Designing a minibinder for methylated-DNA--protein-cysteine methyltransferase

The target is methylated-DNA--protein-cysteine methyltransferase from Alphaproteobacteria: MRGRCGGPFFVKGGPVFPPLIRPSGPPSPARGEGRNYRADSRARLGDHRPMPRPAHLFLDRAPSPLGDLLIVTDETGLLRAVDFHDFEPRLRRLARLHYGDLVLETGPAPAAIKAAFARYFAGDLAALVSLAWATNGTPFQQAVWTALTQIPAGQTITYSELARRAGRPLAIRAAGAANGANPLSLVAPCHRVIGTDGALTGYAGGIDRKRWLLAHEGAL

The starting binder, our first template, is: SEEERDRKAFFKDMSKLFEELRKVGKKLEKAVKKGKIKSKQARKQMKEIVEAKKKKLLKKHPPEFHETITIVLSDILEVLQKRLKKAQQ

Co-folded model of the target and the binder:
Amino acid sequence: MRGRCGGPFFVKGGPVFPPLIRPSGPPSPARGEGRNYRADSRARLGDHRPMPRPAHLFLDRAPSPLGDLLIVTDETGLLRAVDFHDFEPRLRRLARLHYGDLVLETGPAPAAIKAAFARYFAGDLAALVSLAWATNGTPFQQAVWTALTQIPAGQTITYSELARRAGRPLAIRAAGAANGANPLSLVAPCHRVIGTDGALTGYAGGIDRKRWLLAHEGAL
Amino acid sequence: SEEERDRKAFFKDMSKLFEELRKVGKKLEKAVKKGKIKSKQARKQMKEIVEAKKKKLLKKHPPEFHETITIVLSDILEVLQKRLKKAQQ
């Protein structure tokens, strides 16, 4: 199975699941250091301590022009996953894998998170930048996803540049795989990473969603 | 189930709504930038369009979706109003 972003070019043959690890919280890339309110505030290379497990996970839905979004938040209001509606079975399986006995409860995401998605799709292209999140990725995966949040709307980078920004400039294939394993569609904007020749490589929501998002952002 | 059908119908309509309002917003923004209409006139037209679509959605969909309709359309309108105001600058 391919991830949501990044293509099959980096993973041959069979499905790829992210490893079971504890998430860590990123800094906000849109502003200075004051925006973090997380159990673990660090998403840097060299800080490998996992965040504590969340006590509760809540699944909500938000509208979008690309189909409804699935939004998973924890009891502190941190965003844990974002995916499109057609990936609900995968999202539920991964929640069990990463969080064990925690039930994915139906419940509202914070209104500010849902508002940010509505504003993004209405044309406020920076609306998602301030959202706080935590993931269950490896330290390298988290470095890649953090680097993704620093690509402004309207810009794209190559997989080579993504690897460099993640701190491992020679690990281009691994950066592509991490890009494809992104748990935070749109918020960690894996659709902004393209091939060296400008090719739109795979996207879990399909090339049509990636093309739509880039056009919406003015990057095409 | 009936709940699943209601949810699918609601999100399908919202998906179309986003696209319709985005297209209308771009059209009005272009008209303002070219001086064919004033920003105030474009913002009034956008508000009327959003309110008409809000009313239609509230009539069509069950009450459990009404808060979402109200909040989402308010945020969409705010973003589009700001873009139309900026387009005249």

All structures and changes in binding described here are computer predictions, with nothing measured at the bench.

Round 1. What does R7S/F18I, in the binder's first helix, do?

Prediction: The variant ranks far worse and cannot be placed reliably on the target. In the template, R7 lies against the target's similarly charged R61, while F18 contacts target P63, S64, P65, A118 and F121. Losing that broad ring is a plausible cause, though the two mutations cannot be separated here.

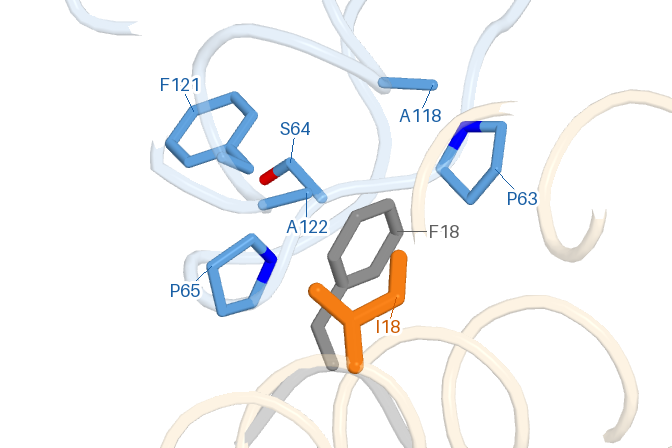
F18I laid onto the template's pose near target P63, P65 and F121, with the old side chain gray, the new one orange and target residues blue. These views use one predicted model apiece and draw its polar contacts as dashes; the text counts only contacts that most of the models share.

Round 2. How does R22K/V79T, spanning the first and third helices, compare?

Prediction: It ranks about the same, and the template stays. Binder R22 rests on target W212, and V79 on target R119, A122, G123 and D124. The variant sits differently, with neither new residue holding a contact, so the contacts do not explain the tie.

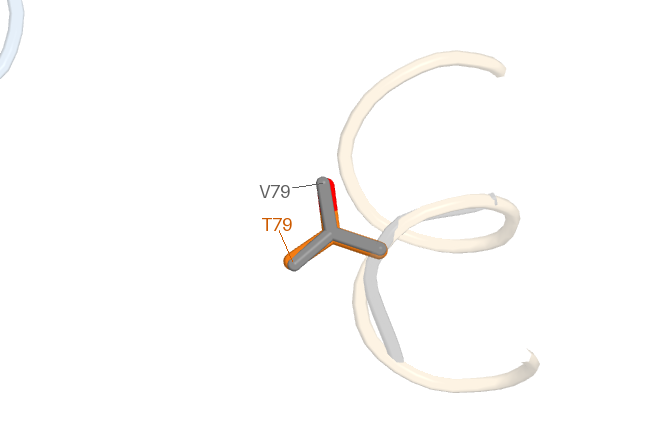
V79T, with the old binder laid onto the new pose.

Round 3. What happens with V72T/R83K, both in the third helix?

Prediction: The pair comes out ahead and becomes the template. Threonine trades a methyl for a hydroxyl and only grazes target P63 and A118, where valine fits closely. Binder residue 83 brushes target A122 and G123 before and after. These contacts offer no clear reason for the gain.

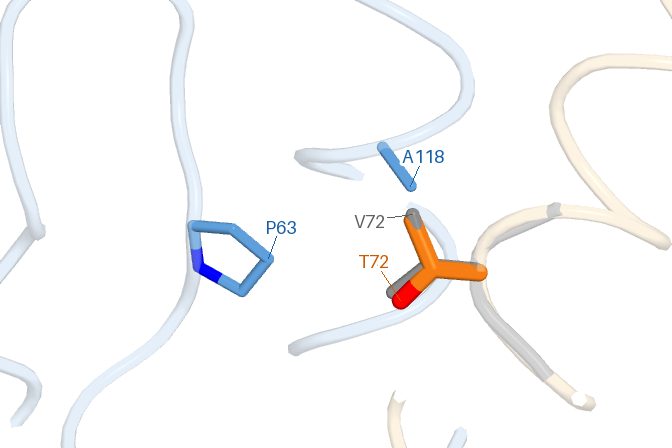
V72T beside target P63 and A118.

Round 4. What about F11L/T72V, which alters the first helix and restores that valine?

Prediction: Predicted binding is far weaker, with no dependable placement. Binder F11 spreads across target R61, A62, P63 and D68, a surface that leucine may cover poorly. The variant also undoes part of round 3, so F11L cannot take all the blame.

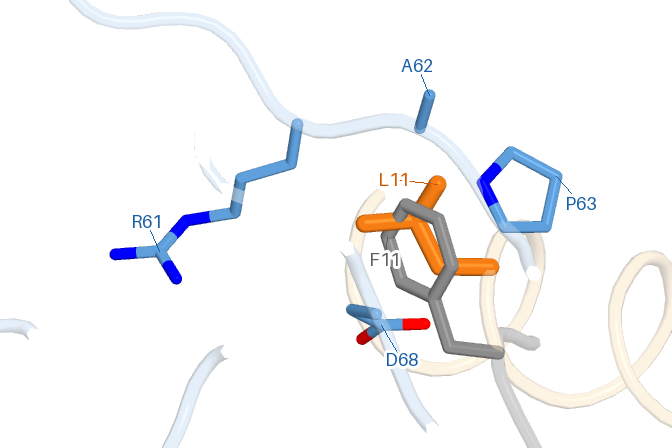
F11L beside target R61, A62, P63 and D68.

Round 5. How does E19Y/E78Q, removing a negative charge from each of the two helices, fare?

Prediction: It falls behind the template. Binder E19 touches target P65 and hydrogen-bonds to target W212, while E78 forms a salt bridge with target R119. The variant shifts, and neither replacement keeps a steady partner. Either lost polar interaction could contribute.

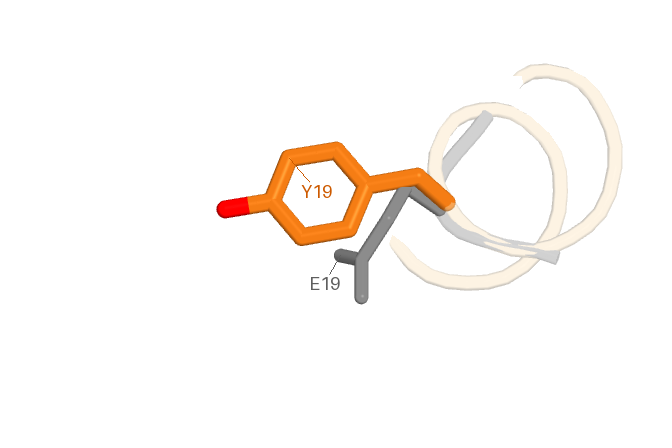
E19Y, with the old binder overlaid on the new pose.

Round 6. What follows from F11W/E78D, a larger ring and a shorter acid?

Prediction: The pair is predicted to be very harmful, leaving the binder's position uncertain. Tryptophan may be too bulky for F11's place beside target P63 and D68, and aspartate may not reach target R119 as glutamate does.

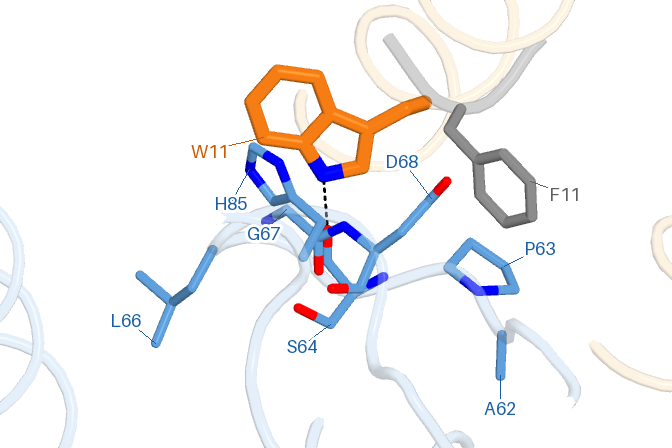
F11W near target A62, P63, D68 and H85.

Round 7. What does reversing a first-helix charge with R22E do?

Prediction: This variant ranks far worse and finds no reliable docking position. In the current template, R22 only skims target F121, W212 and H216. Such light contacts do not account for so large a drop, although the negative charge may be unwelcome there.

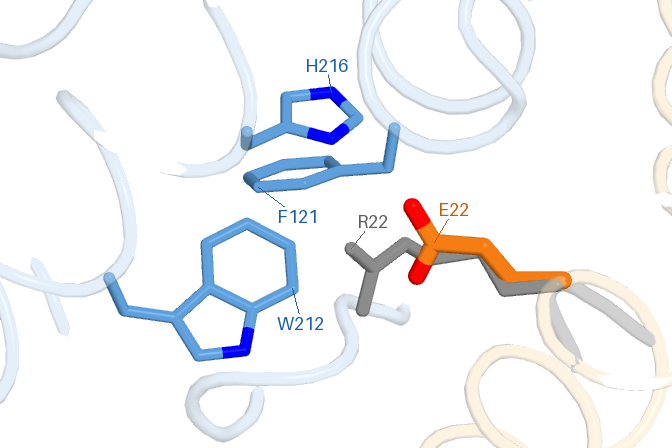
R22E laid onto the template's pose near target F121, W212 and H216.

Round 8. How does the binder respond to S15Y in the first helix?

Prediction: It is predicted to bind far worse, and no trustworthy arrangement emerges. Binder S15 sits against target P65 and hydrogen-bonds to the backbone of target S64. So close to this loop, there is probably no room for tyrosine.

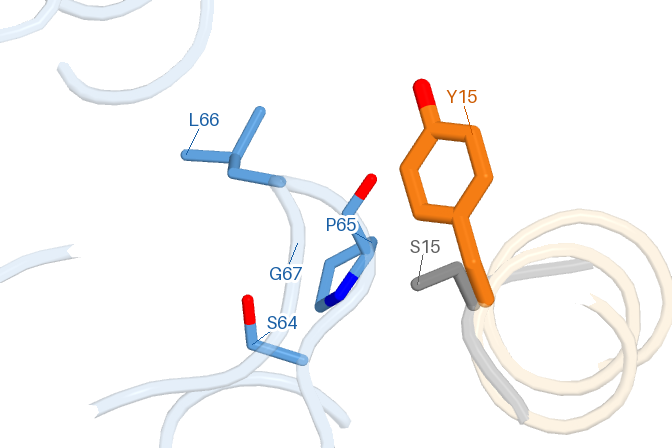
S15Y laid onto the template's pose beside target S64, P65, L66 and G67.

Round 9. And S15A, at the same position?

Prediction: Predicted binding is stronger, and S15A joins the template. Alanine gives up the hydrogen bond but stays against target P65, while binder E19 loses its packing with target P65 and W212. A small nonpolar side chain seems to suit the proline surface, perhaps because burying a hydroxyl costs more than its hydrogen bond repays.

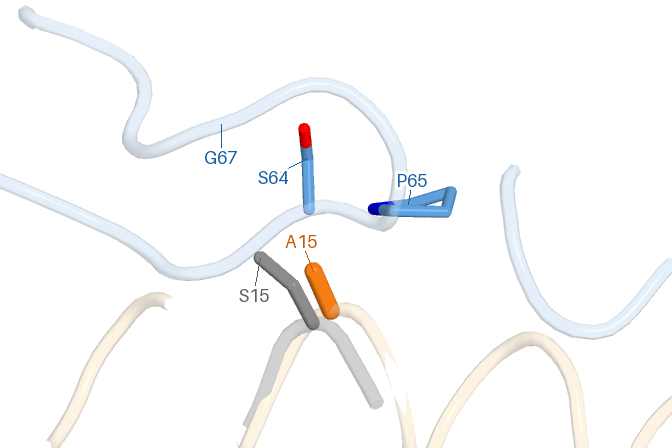
S15A beside target S64, P65 and G67.

Round 10. Where does R7W/F18V land?

Prediction: It comes out far behind, without a credible placement. Tryptophan removes the binder's positive charge beside target R61, but adds bulk. Valine offers much less surface than F18 to the target patch around P63, P65 and F121. Either mutation could be responsible.

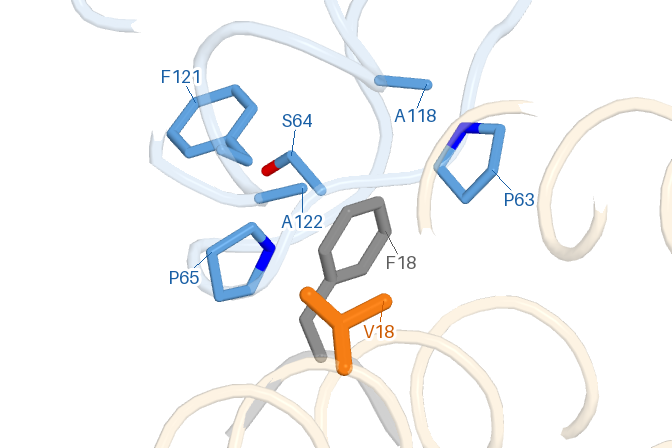
F18V laid onto the template's pose near target P63, P65, A118 and F121.

Round 11. What does F11W do by itself?

Prediction: It ranks far worse. The ring leaves target R61, A62, P63 and D68 for S64, P65, A118 and F121, which are binder F18's partners in the template. Binder T72 gains packing with target A118, but R7, A15 and F18 lose theirs with target R61, P65 and S64, respectively. The larger ring appears to push the helix out of register.

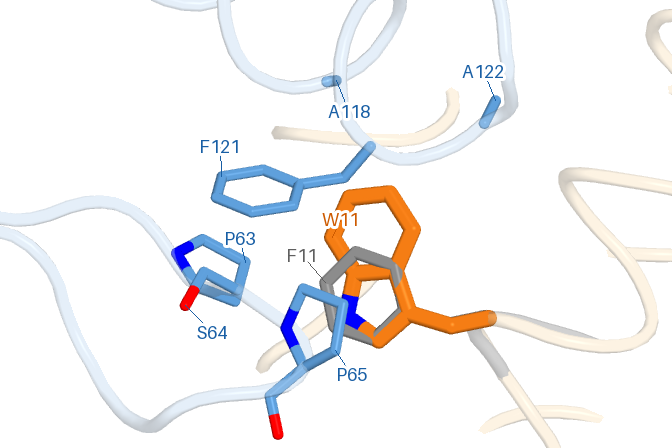
F11W near target S64, P65, A118 and F121, with the old binder laid onto the new pose.

Round 12. How does F18I fare alone?

Prediction: Predicted binding is much weaker. Phenylalanine spans the target's P63 to P65 loop and the helix carrying A118 and F121, whereas isoleucine merely brushes target R119 and A122. Binder R7 and A15 also come away from target R61 and P65, suggesting that the ring anchors much of the first helix.

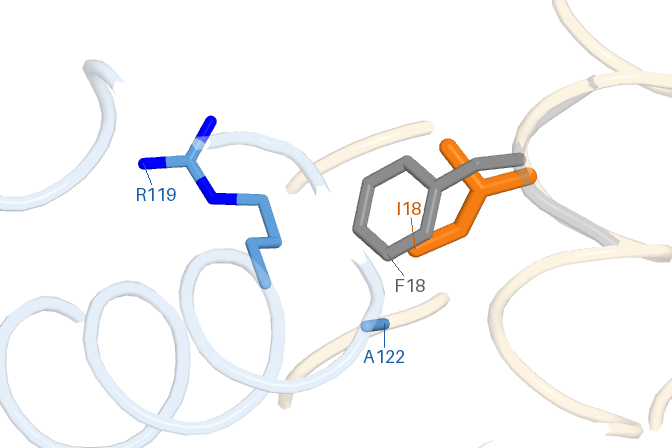
F18I near target R119 and A122, with the old binder overlaid on the new pose.

Round 13. What if the mutation is F18W?

Prediction: The variant lands far behind the template. The binder adopts another pose, with the ring on target A122, G123 and D124, away from the prolines. Being aromatic is apparently not enough, and the ring's size and shape must fit too.

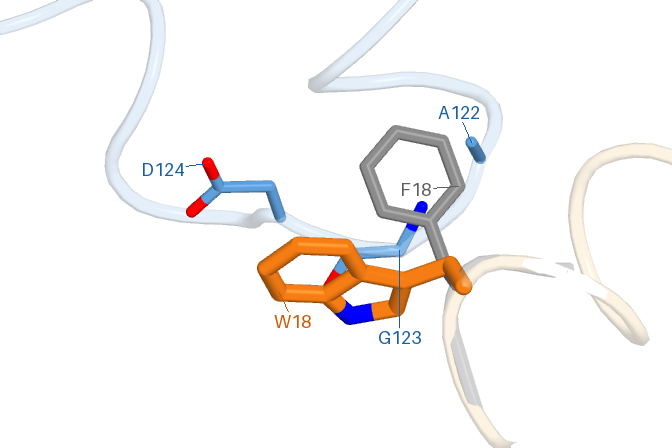
F18W beside target A122, G123 and D124, with the old binder laid onto the new pose.

Round 14. What is the effect of I76K in the third helix?

Prediction: It is predicted to be very harmful. Binder I76 covers target A122, whereas lysine finds no lasting partner and the binder moves. An alanine's methyl group offers nothing to offset the burial of a charge, which may explain the loss.

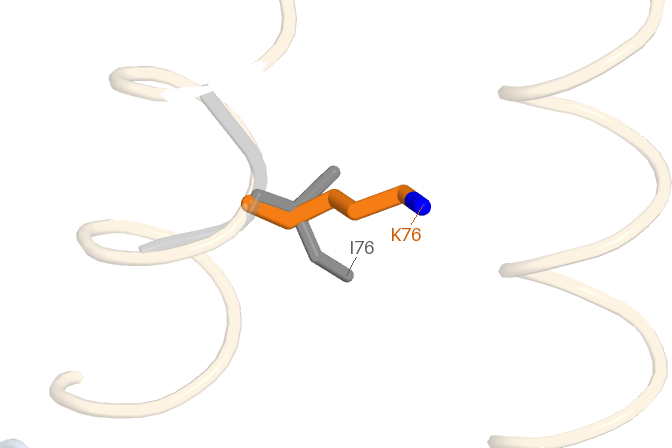
I76K, with the old binder superimposed on the new pose.

Round 15. How does F18Y/V79A, adding a hydroxyl and trimming a side chain, compare?

Prediction: The pair ranks worse. In a changed pose, binder Y18 leaves the proline loop for target A122, G123 and D124, which V79 covers in the template, and A79 holds no contact. The hydroxyl may fit poorly in the original site, or alanine may be too short to replace valine.

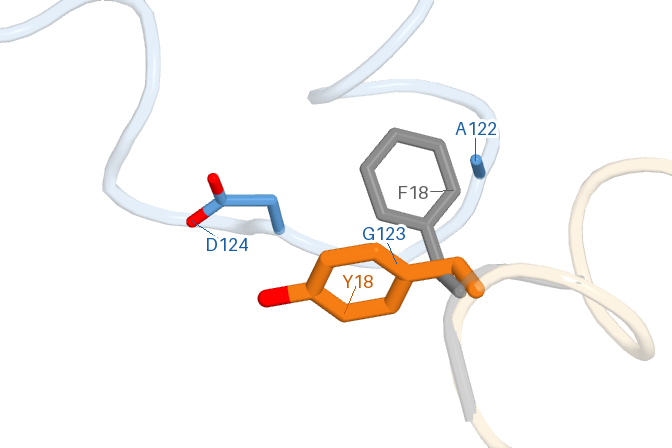
F18Y beside target A122, G123 and D124, with the old binder overlaid on the new pose.

Round 16. What does F11H, a smaller and more polar ring, bring?

Prediction: The variant is predicted to bind worse. Histidine keeps target P63 and D68 and hydrogen-bonds to the latter, which also gains a salt bridge from binder R7. However, the ring loses target R61 and A62, and binder F18 loses target P63. The new polar bonds seem not to make up for the lost packing.

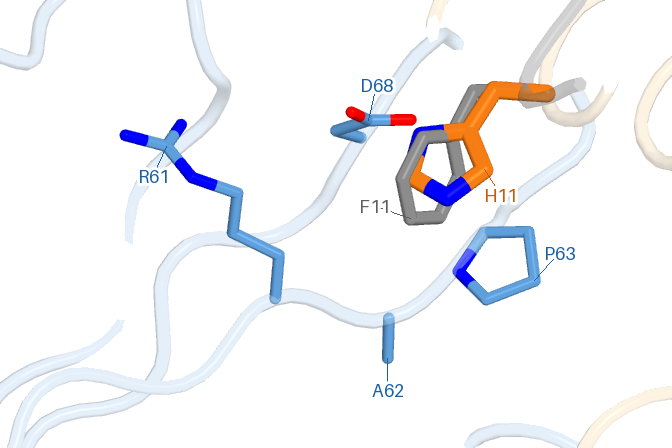
F11H beside target R61, A62, P63 and D68.

Round 17. And histidine in the third helix, as V79H?

Prediction: It ranks far below the template. Valine nestles against target R119, A122, G123 and D124, where a helix turns into a loop. Histidine only grazes R119, with the binder repositioned, so a larger polar ring probably fits this corner poorly.

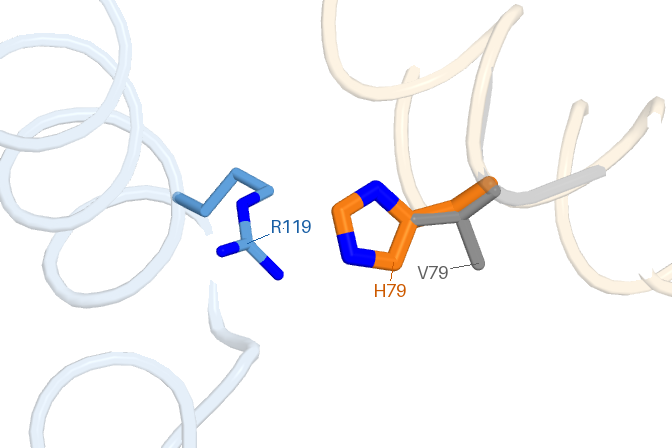
V79H near target R119, with the old binder laid onto the new pose.

Round 18. What happens when D75A removes an acid from the third helix?

Prediction: The mutation is predicted to be helpful and is carried forward. Aspartate lies against target A115 and R119, while alanine meets A115 and A118. Binder T68 gains packing and a hydrogen bond with target K114, and binder I71 reaches target A111. The small, uncharged side chain probably lets the two helices settle closer.

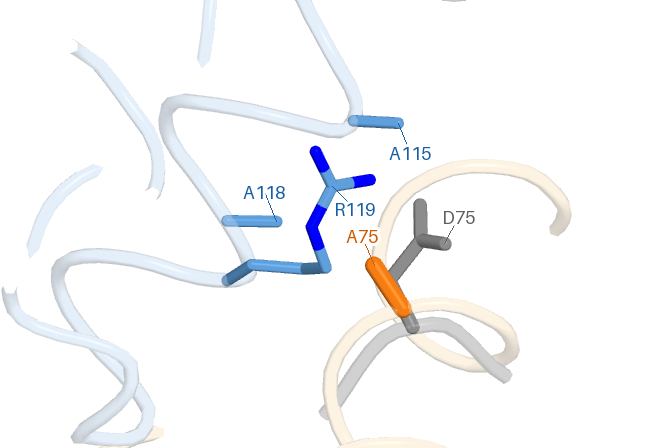
D75A beside target A115, A118 and R119.

The best design carries S15A/V72T/D75A/R83K and ranks far better than the start: SEEERDRKAFFKDMAKLFEELRKVGKKLEKAVKKGKIKSKQARKQMKEIVEAKKKKLLKKHPPEFHETITITLSAILEVLQKKLKKAQQ

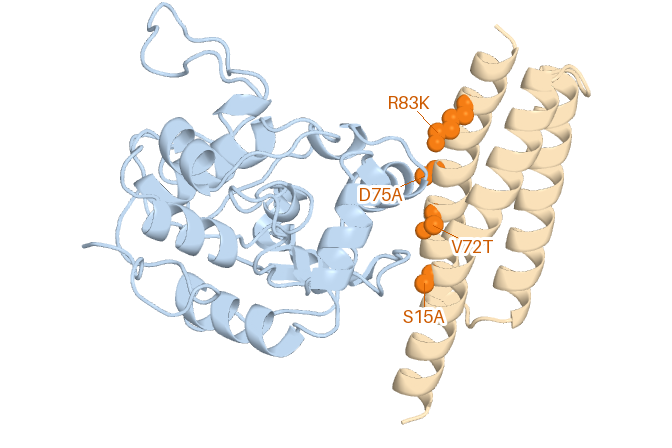
The final complex, with the target pale blue, the binder pale orange and side chains that differ from the start as orange spheres.

The predictions favor a binder that lays two helices, with closely fitted and mostly nonpolar side chains, across the target's P63 to P65 loop and its A111 to A122 helix. On the binder's first helix, they favor phenylalanine at 11, covering target R61 to P63 and D68, and at 18, bridging loop and helix. Between them, M14 rests on target P63, and position 15 does best as alanine against target P65.

On the third helix, the favored residues are alanine at 75 facing target A115 and A118, hydrophobic isoleucine at 76 over target A122, and a compact side chain such as valine at 79. Binder T68 and I71 extend the contact toward target K114 and A111, while T72 and K83 are supported only as a pair.

The predictions argue against resizing either phenylalanine or making it polar, adding bulk at 15 or 79, and placing lysine at 76 or glutamate at 22. On this target, they tend to reward a snug nonpolar fit over an extra hydrogen bond or salt bridge gained at its expense.